# Recognition of a Dyadobacter cAMP-binding domain by a helical minibinder

The target was a Dyadobacter cAMP-binding domain, of the kind found in CRP and in the regulatory subunits of cAMP-dependent protein kinases: MTEFFALLSNSGQVEQDSKLWEDLTKSTRLTYLNEHETILVADTHQEYIYFIVQGCIRSFFKRADGAETTCWFFGNGDMVFSESSLLYKQPSQLSMQATCPTKAYRISTQNFEQITGAYPEFRQVCLRLQANYHLRNFEHNQVLLRLPRASRFNMFLIQNPRIIGQAKEKDIANFLHMHPNSFSALKRDSMQR

The starting binder was an 88-residue minibinder: DDDDDQFEFILFFLIAISKVLLNEFVKKFLKNPVSKDKIKKVKKAFEDFIKEYREYAKKHKHSKEMFELVDDFEKQVNKVFKLLLKLN

Here is the predicted structure of the unmutated complex.
Amino acid sequence: MTEFFALLSNSGQVEQDSKLWEDLTKSTRLTYLNEHETILVADTHQEYIYFIVQGCIRSFFKRADGAETTCWFFGNGDMVFSESSLLYKQPSQLSMQATCPTKAYRISTQNFEQITGAYPEFRQVCLRLQANYHLRNFEHNQVLLRLPRASRFNMFLIQNPRIIGQAKEKDIANFLHMHPNSFSALKRDSMQR
Amino acid sequence: DDDDDQFEFILFFLIAISKVLLNEFVKKFLKNPVSKDKIKKVKKAFEDFIKEYREYAKKHKHSKEMFELVDDFEKQVNKVFKLLLKLN
């Protein structure tokens, strides 16, 4: 159990005088993103890291033919980051945009790096959040490789119960590697059940 | 004001890491299942966190969206432990 988990054990009496929390809060701002607002353009560096309170942000890239491939949906309670930009200091391979009106906290990447550099306990928490994202991404790729379309659809809705109405159905279908017509049919069948 | 935002962001992070810890427990369970008594004890610990998060949110009059985030985490906890108790 990390030092940060020990703080969870006392959460009802949160220590707002903690130097870590003071520095983090001073550097963090509440923001509201419009539907389809772009927060990261591929081949640029991520300027802000977001923490979604309510809403949805997707990551995607454009293929050579100009069509988009949706790589992930970040939802409520997620940390939104680009691996190449944050971890490897390289331009992001992916673009990111809000798919619906989104309430989030944001911190500049520079301030985030200063705080994780100054506070090893917070760095470890952030590394755990990042590792959890990678595990979820790996598991999604296994679902795509191993399961038929109906199973992909059912597991996705169980894991993302709010996603219908928060993102374009064509982008969800693309994320699940199925034709929009197949997605629409599965959605219709699920509503009748 | 800014102090209310400070408390809301602290609660956000506490909930976020609690979700990670829940995921880690599930992964450990799938490799090495534990007794129903152990499962219920861990479930109780998460329920206690949720209770504390609600009291924190009430004390600082956090937004409707923060209460919804706590409620969503509670639903996730209930769903996960219902499944784990069934598998054992």
């Amino acid at each position: 159990m990390t030092e940060f988990f020990a703080l969870l054990s006392n959460s009802g009496q949160v220590e707002q005088d903690s130097k870590l929390w003071e520095d983090l809060t001073k550097s963090t701002r509440l923001t509201y993103l419009n539907e389809h607002e772009t927060i990261l353009v591929a081949d640029t560096h991520q300027e802000y890291i977001y923490f979604i309170v309510q809403g949805c942000i997707r990551s995607f890239f454009k293929r050579a033919d100009g069509a988009e491939t949706t790589c992930w949906f970040f939802g409520n309670g997620d940390m939104v980051f680009s691996e190449s930009s944050l971890l490897y200091k390289q331009p992001s391979q992916l673009s990111m945009q809000a798919t619906c009106p989104t309430k989030a906290y944001r911190i500049s990447t520079q301030n985030f790096e200063q705080i994780t550099g100054a506070y090893p306990e917070f760095r470890q928490v952030c590394l755990r959040l990042q590792a959890n994202y990678h595990l979820r991404n790996f598991e999604h790729n296994q679902v795509l490789l191993r399961l038929p379309r109906a199973s992909r659809f059912n597991m996705f809705l169980i894991q993302n119960p709010r996603i219908i109405g928060q993102a374009k159905e064509k982008d969800i279908a693309n994320f699940l590697h199925m034709h929009p017509n197949s997605f629409s049919a599965l959605k219709r069948d699920s509503m009748q059940r | 004001d800014d102090d209310d935002d400070q408390f809301e962001f602290i609660l956000f992070f506490l909930i976020a890491i609690s979700k990670v810890l829940l995921n880690e427990f599930v992964k450990k369970f799938l490799k090495n299942p534990v007794s129903k008594d152990k499962i219920k004890k861990v479930k109780k610990a998460f329920e206690d966190f949720i209770k504390e998060y609600r009291e924190y949110a009430k004390k600082h009059k956090h937004s409707k969206e923060m209460f919804e985030l706590v409620d969503d985490f509670e639903k996730q906890v209930n769903k996960v432990f219902k499944l784990l108790l069934k598998l054992n």

The site combined a hydrophobic surface, including target W21, L24, F51, F122 and L129, with a polar rim that included target N76, D78, K103, R128 and R162. The binder laid its first helix across this surface, its second beside the target's N-terminal helix, and its third along the rim.

Nothing was measured in a laboratory: every structure and every outcome here is a computer prediction. All mutations were in the binder, and each design was compared with the parent sequence, meaning the best one found up to that point.

## 1. K79F

K79F, in the third helix, was predicted to be harmless, though it brought no gain. Neither the lysine nor the phenylalanine kept a stable contact with the target. An aromatic ring contributes to an interface only if it has a surface to lie against, and this one apparently found none. The parent sequence was kept.

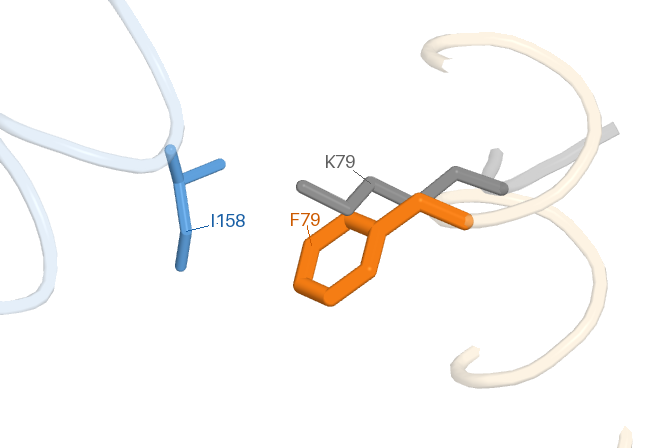
The K79F mutation near target I158, with the old side chain in gray, the new one in orange and target residues in blue. These views use one predicted model apiece and draw its polar contacts as dashes; the discussion ignores those that don't recur across predictions.

## 2. F7A

F7A scored level with the parent sequence and was not adopted. Although position 7 belonged to the first helix, neither residue there engaged the target consistently, and nearby packing shifted only a little. The large ring seemed dispensable.

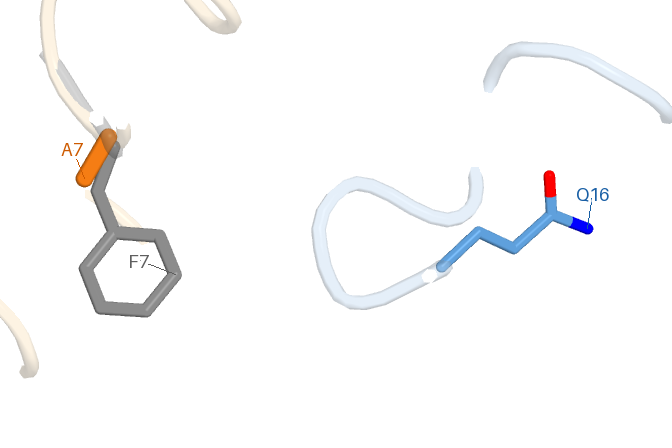
The F7A mutation, shown with target Q16.

## 3. E24H + E68Q

E24H + E68Q was predicted to impair binding and was discarded. Binder E24, in the first helix, had formed a salt bridge with target R128, whereas histidine made no lasting contact. In the third helix, position 68 only grazed the target as either glutamate or glutamine. The lost charge pair was the likelier cause, although the mutations were not tested separately.

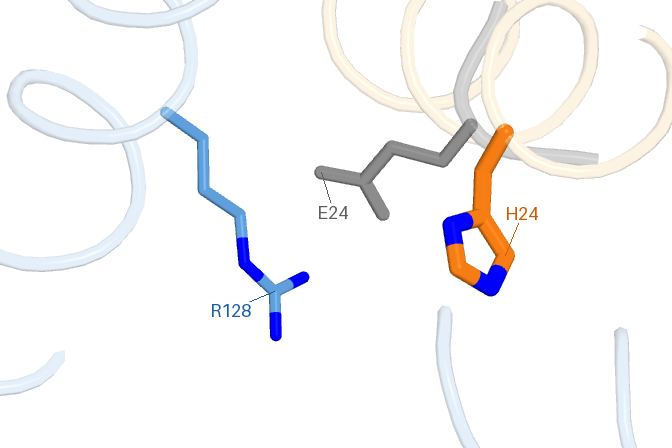
The E24H mutation beside target R128.

## 4. F9L

F9L scored above the parent sequence and replaced it. In the first helix, the phenylalanine had rested against target L24, T28, F51 and Y105. Leucine kept all of these partners except F51, so the gain came without any added contact. A smaller, more flexible hydrophobic side chain may have let the helix settle more comfortably into this recess.

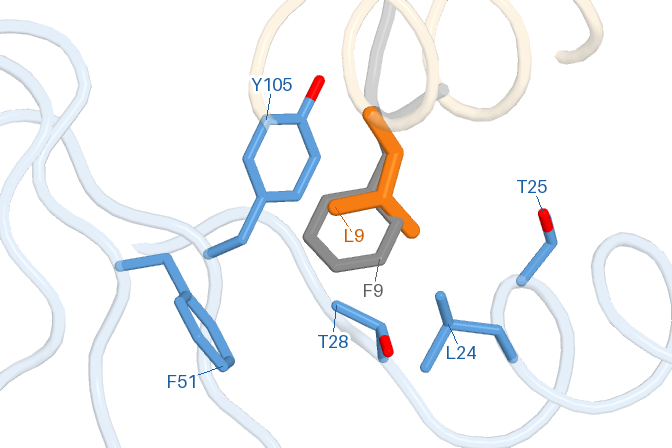
The F9L mutation among target L24, T25, T28, F51 and Y105.

## 5. Q6R + L14P

Q6R + L14P, both in the first helix, was predicted to be harmful and was dropped. Arginine lay against target T25, as glutamine had. Binder L14 had touched target S11, while proline only brushed target L8, and binder E8 and F12 lost their packing against target Y105 and I52, respectively. Proline lacks the amide hydrogen needed for helical hydrogen bonding, so distortion of the main binding helix was a plausible explanation.

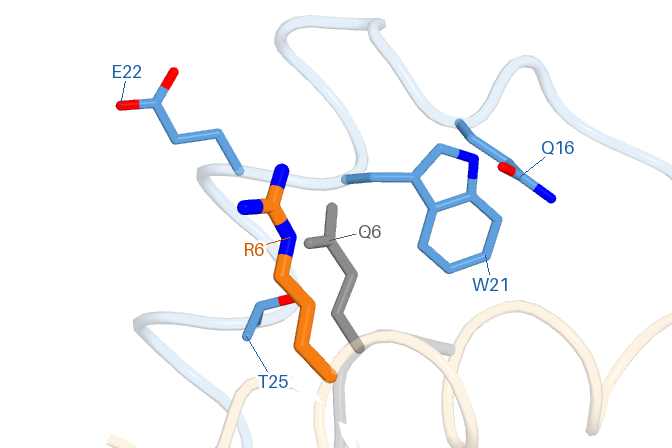
The Q6R mutation with target Q16, W21, E22 and T25.

## 6. L9W + Y56Q

L9W + Y56Q scored far below the parent sequence, which was retained. The variant could not be placed reliably on the target, so its contacts were unknown. Binder L9 had nestled against target L24, T28 and Y105, while binder Y56, in the second helix, had only skimmed target V14. Tryptophan may have been too bulky for the recess, though losing the tyrosine could also have mattered.

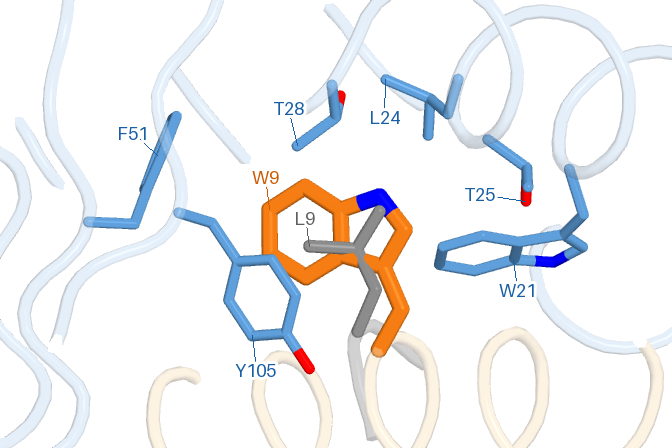
The L9W mutation with target W21, L24, T25, T28, F51 and Y105.

## 7. F13Y + E68K

F13Y + E68K was predicted to impair binding severely and was rejected. Again, no trustworthy arrangement of the complex emerged. Binder F13 had occupied the hydrophobic center of the site, surrounded by target W21, L24, F51, F122 and L129, whereas binder E68 had hardly reached target Q54. Burying a hydroxyl group without a hydrogen-bond partner is costly, which made tyrosine the stronger suspect. The charge reversal at position 68 could not be excluded.

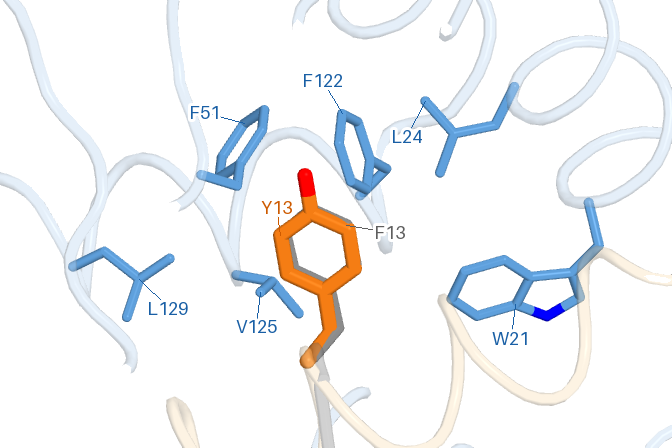
The F13Y mutation, with the variant overlaid on the earlier design's pose, among target W21, L24, F51, F122, V125 and L129.

## 8. F7N + L21K

F7N + L21K was predicted to be helpful, and both first-helix mutations were carried forward. Position 7 remained out of contact. Binder L21 had leaned on target F4, and the lysine leaned on target F5 instead. Lysine can pack with its hydrocarbon stem while leaving its charge in water, which may suit the edge of a hydrophobic patch. This small change in contacts did not clearly explain the gain, however.

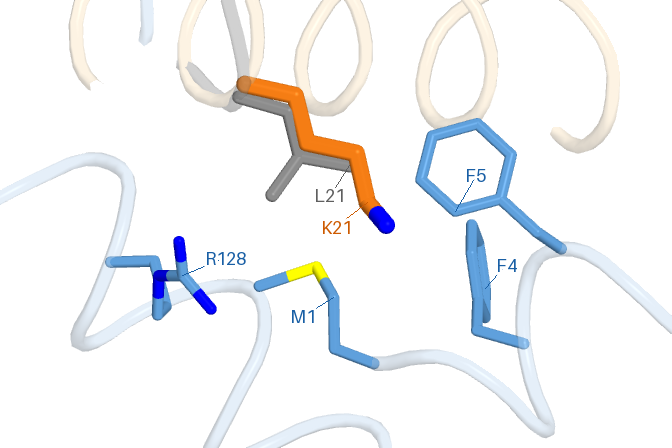
The L21K mutation with target M1, F4, F5 and R128.

## 9. L9W + E24S

L9W + E24S scored far below the parent sequence and was set aside. Binder L9 had touched target T25, T28 and Y105. Tryptophan reached target W21, L24, T28, F51 and Y105 and formed a hydrogen bond with T28, but binder Q6 and E8 lost their packing against target T25 and Y105. Serine at position 24 also gave up the salt bridge to target R128.

The large ring may have won its own contacts by displacing its neighbors. Both designs containing it had fared very poorly, although each carried a second mutation.

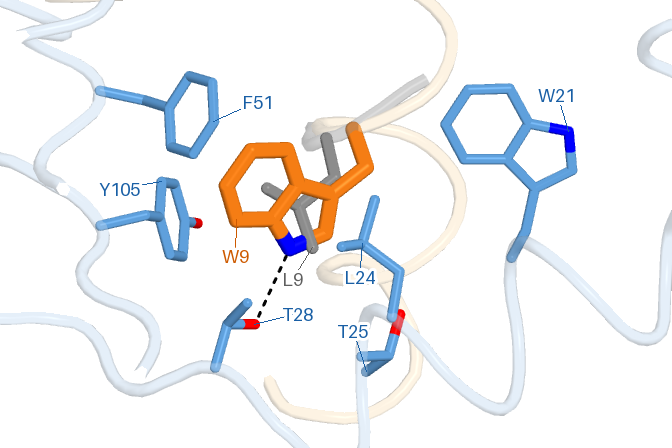
The L9W mutation amid target W21, L24, T25, T28, F51 and Y105.

## 10. D5K + Q6R

D5K + Q6R was predicted to improve binding and became the parent sequence. Near the start of the first helix, binder D5 had simply lain against target Y105. Lysine kept that contact, added packing against target T25, and donated hydrogen bonds to the backbone of target T25 and T28, which a charged aspartate cannot do. Arginine at position 6 touched target W21 and T25, just as glutamine had.

The new contacts pointed to the lysine, without isolating its effect. The result also supported the idea that proline had been the problem in design 5.

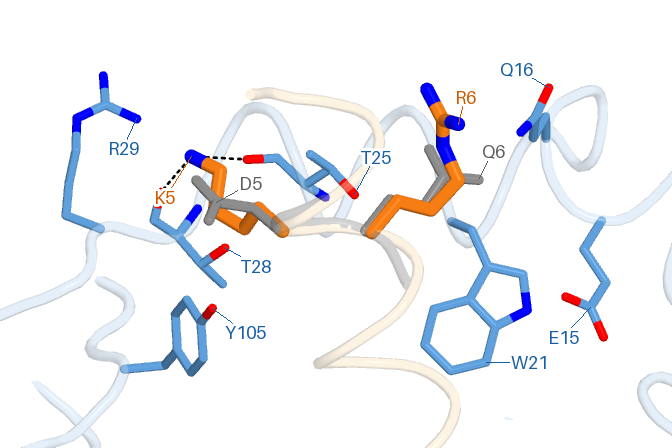
The D5K and Q6R mutations with target E15, Q16, W21, T25, T28, R29 and Y105.

## 11. K27L

K27L was predicted to be harmless but no better, so the lysine stayed. Toward the far end of the first helix, binder K27 had rested on target L135 and formed a salt bridge with target E139. Leucine preserved only the L135 contact. Either this peripheral charge pair was worth little, or a more hydrophobic contact made up for it.

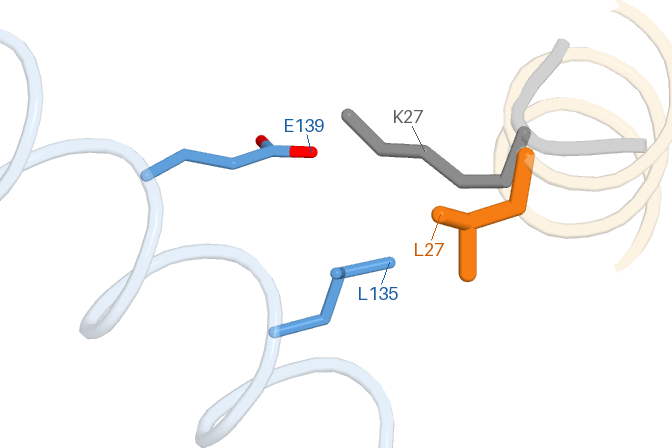
The K27L mutation beside target L135 and E139.

## 12. K19R + S63P

K19R + S63P scored above the parent sequence, and both mutations were kept. Binder K19, in the first helix, had donated a hydrogen bond to the backbone of target N76. Arginine bonded to the backbone of both target N76 and G77, lay against G77, and formed a salt bridge with target D78. Its broad guanidinium group can serve several acceptors at once, which seemed to suit this turn.

Proline, in the loop before the third helix, gave up the hydrogen bond from binder S63 to target K103. Loops often accommodate proline more readily than helices do.

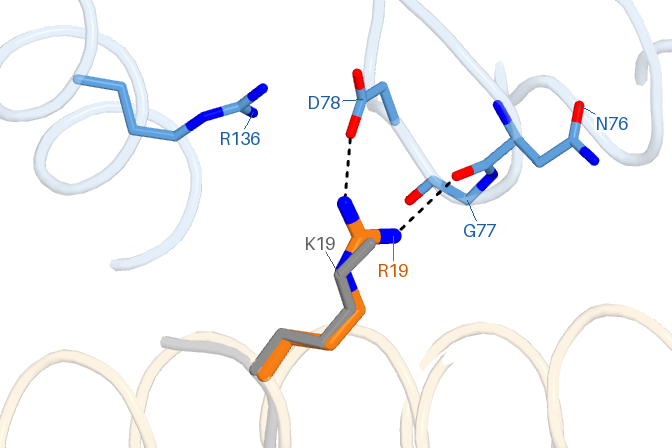
The K19R mutation with target N76, G77, D78 and R136.

## 13. R19K

R19K was predicted to be harmful, and the arginine was retained. Lysine kept the salt bridge to target D78 and the hydrogen bond to the backbone of target N76, but lost both interactions with target G77. Because binder P63 was still present, this reversal isolated the contribution of arginine. With the charge unchanged, its advantage probably lay in its shape and additional hydrogen-bond donors.

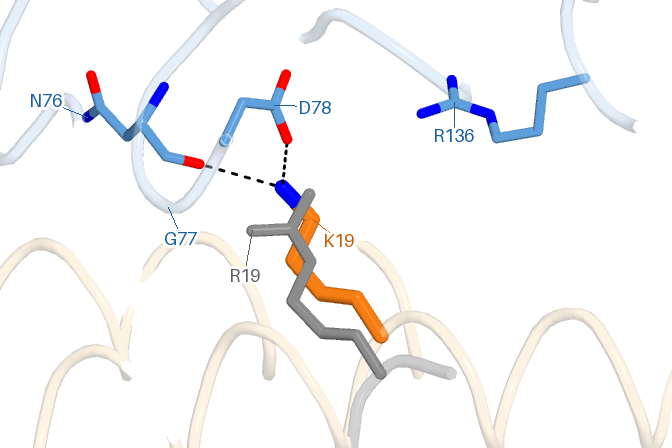
The R19K mutation with target N76, G77, D78 and R136.

## 14. I10F + R19K

I10F + R19K scored below the parent sequence and was not kept. In the first helix, binder I10 had touched target W21, and phenylalanine extended that contact to target F5 and L8. Lysine at position 19 again lost hold of target G77. Since R19K alone had been predicted to be harmful, the result showed only that the extra aromatic packing did not make up for it.

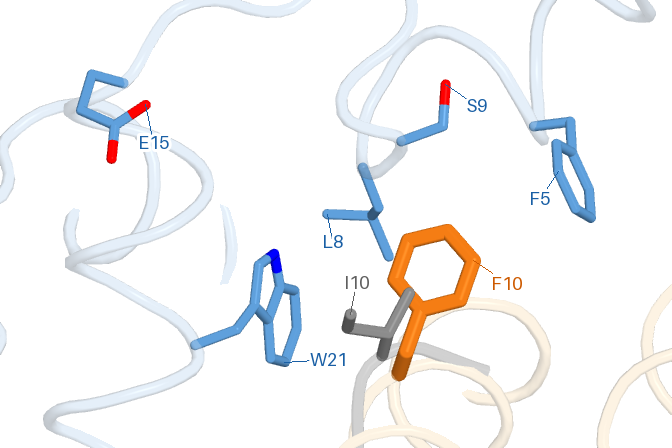
The I10F mutation with target F5, L8, S9, E15 and W21.

## 15. E52R + D72E

E52R + D72E scored about the same as the parent sequence, which stayed in place. In the second helix, binder E52 had lain against target F4, while arginine only grazed target F4 and L7. In the third helix, glutamate preserved the salt bridge from position 72 to target R162, trading packing against that arginine for packing and a hydrogen bond with target N76. Either acid appeared acceptable here, though opposing effects of the two mutations could have canceled.

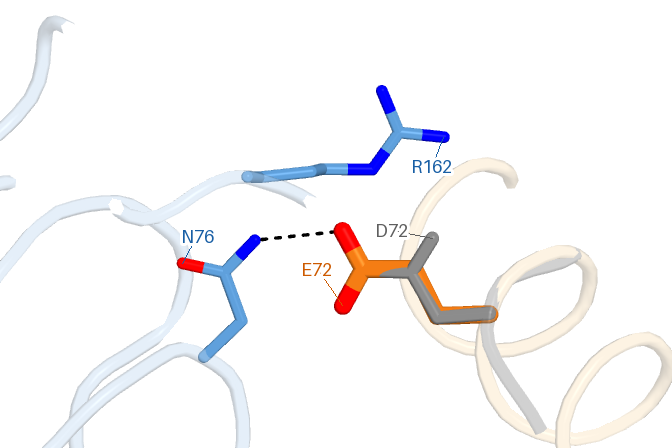
The D72E mutation with target N76 and R162.

## 16. E65D + D72H

E65D + D72H, both in the third helix, was predicted to be very harmful and was discarded. The shorter aspartate at position 65 kept the salt bridge to target K103 but no longer packed against it or target Q54. Histidine at position 72 lost the salt bridge to target R162 and made only glancing contacts. Loosening both attachments together may have unsettled the wider interface, since binder R6 and R19 also lost packing contacts.

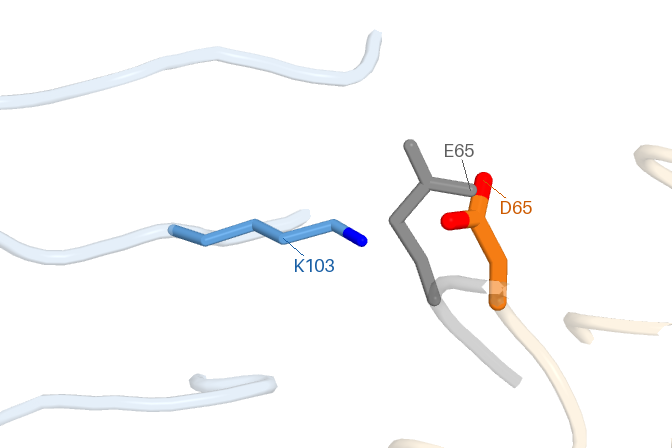
The E65D mutation beside target K103, with the old binder overlaid on the new pose.

## 17. R19S + L69I

R19S + L69I was predicted to impair binding greatly and was rejected. Serine, presumably too short to reach, lost all of the arginine's interactions with target N76, G77 and D78. In the third helix, isoleucine at position 69 touched target V53, whereas leucine had touched target N76. The outcome fitted the earlier preference for arginine over lysine, although the isoleucine may have added to the damage.

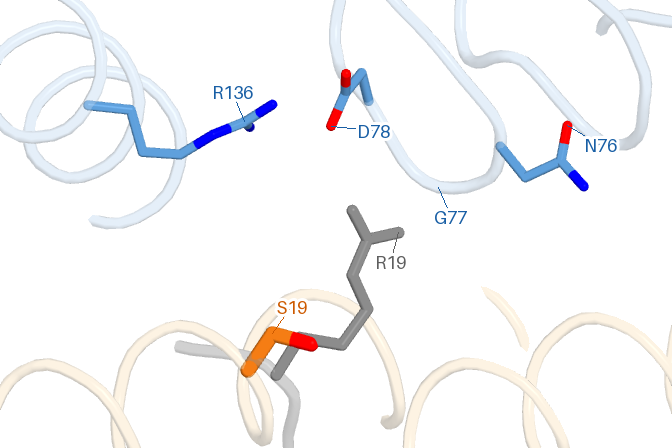
The R19S mutation with target N76, G77, D78 and R136.

## What the target favored in a binder

The best binder overall was design 12, carrying D5K + Q6R + F7N + F9L + K19R + L21K + S63P. It scored far above the starting binder, and its interface was predicted with confidence.

Its sequence was: DDDDKRNELILFFLIAISRVKLNEFVKKFLKNPVSKDKIKKVKKAFEDFIKEYREYAKKHKHPKEMFELVDDFEKQVNKVFKLLLKLN

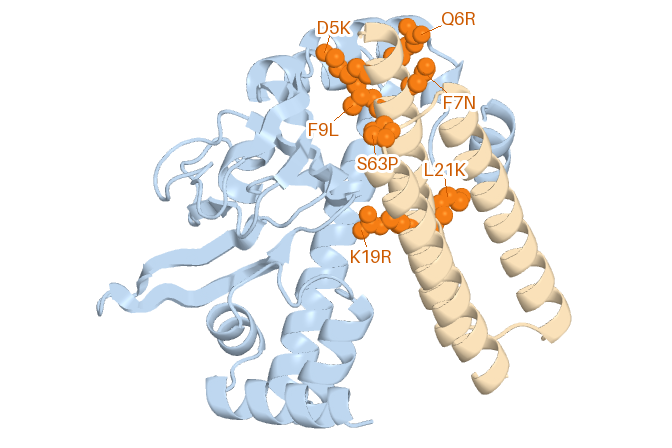
The whole final complex, with the target in pale blue, the binder in pale orange and side chains that differ from the start as orange spheres.

The predictions favored a first helix with a closely fitted hydrophobic face. Binder F13 filled the center among target W21, F51, F122 and L129, supported by binder I10, F12 and V20. At binder position 9, leucine was preferred to phenylalanine.

Around this core, the predictions favored polar side chains matched to particular partners. The clearest case was arginine at binder position 19, engaging target D78 and the backbone of target N76 and G77. Evidence from paired mutations also supported binder K5 against the backbone of target T25 and T28, binder E24 opposite target R128, binder E65 opposite target K103, and an acid at binder position 72 opposite target R162. Binder positions 7, 27 and 79 tolerated the substitutions tried.

The changes to avoid, according to the predictions, were a shorter side chain at position 19 and, less certainly because they came in pairs, tryptophan at 9, tyrosine at 13, proline within the first helix, and loss of the acids facing target arginines. Added contacts alone did not reliably improve predicted binding, and the fit of each side chain to its surroundings appeared to matter more.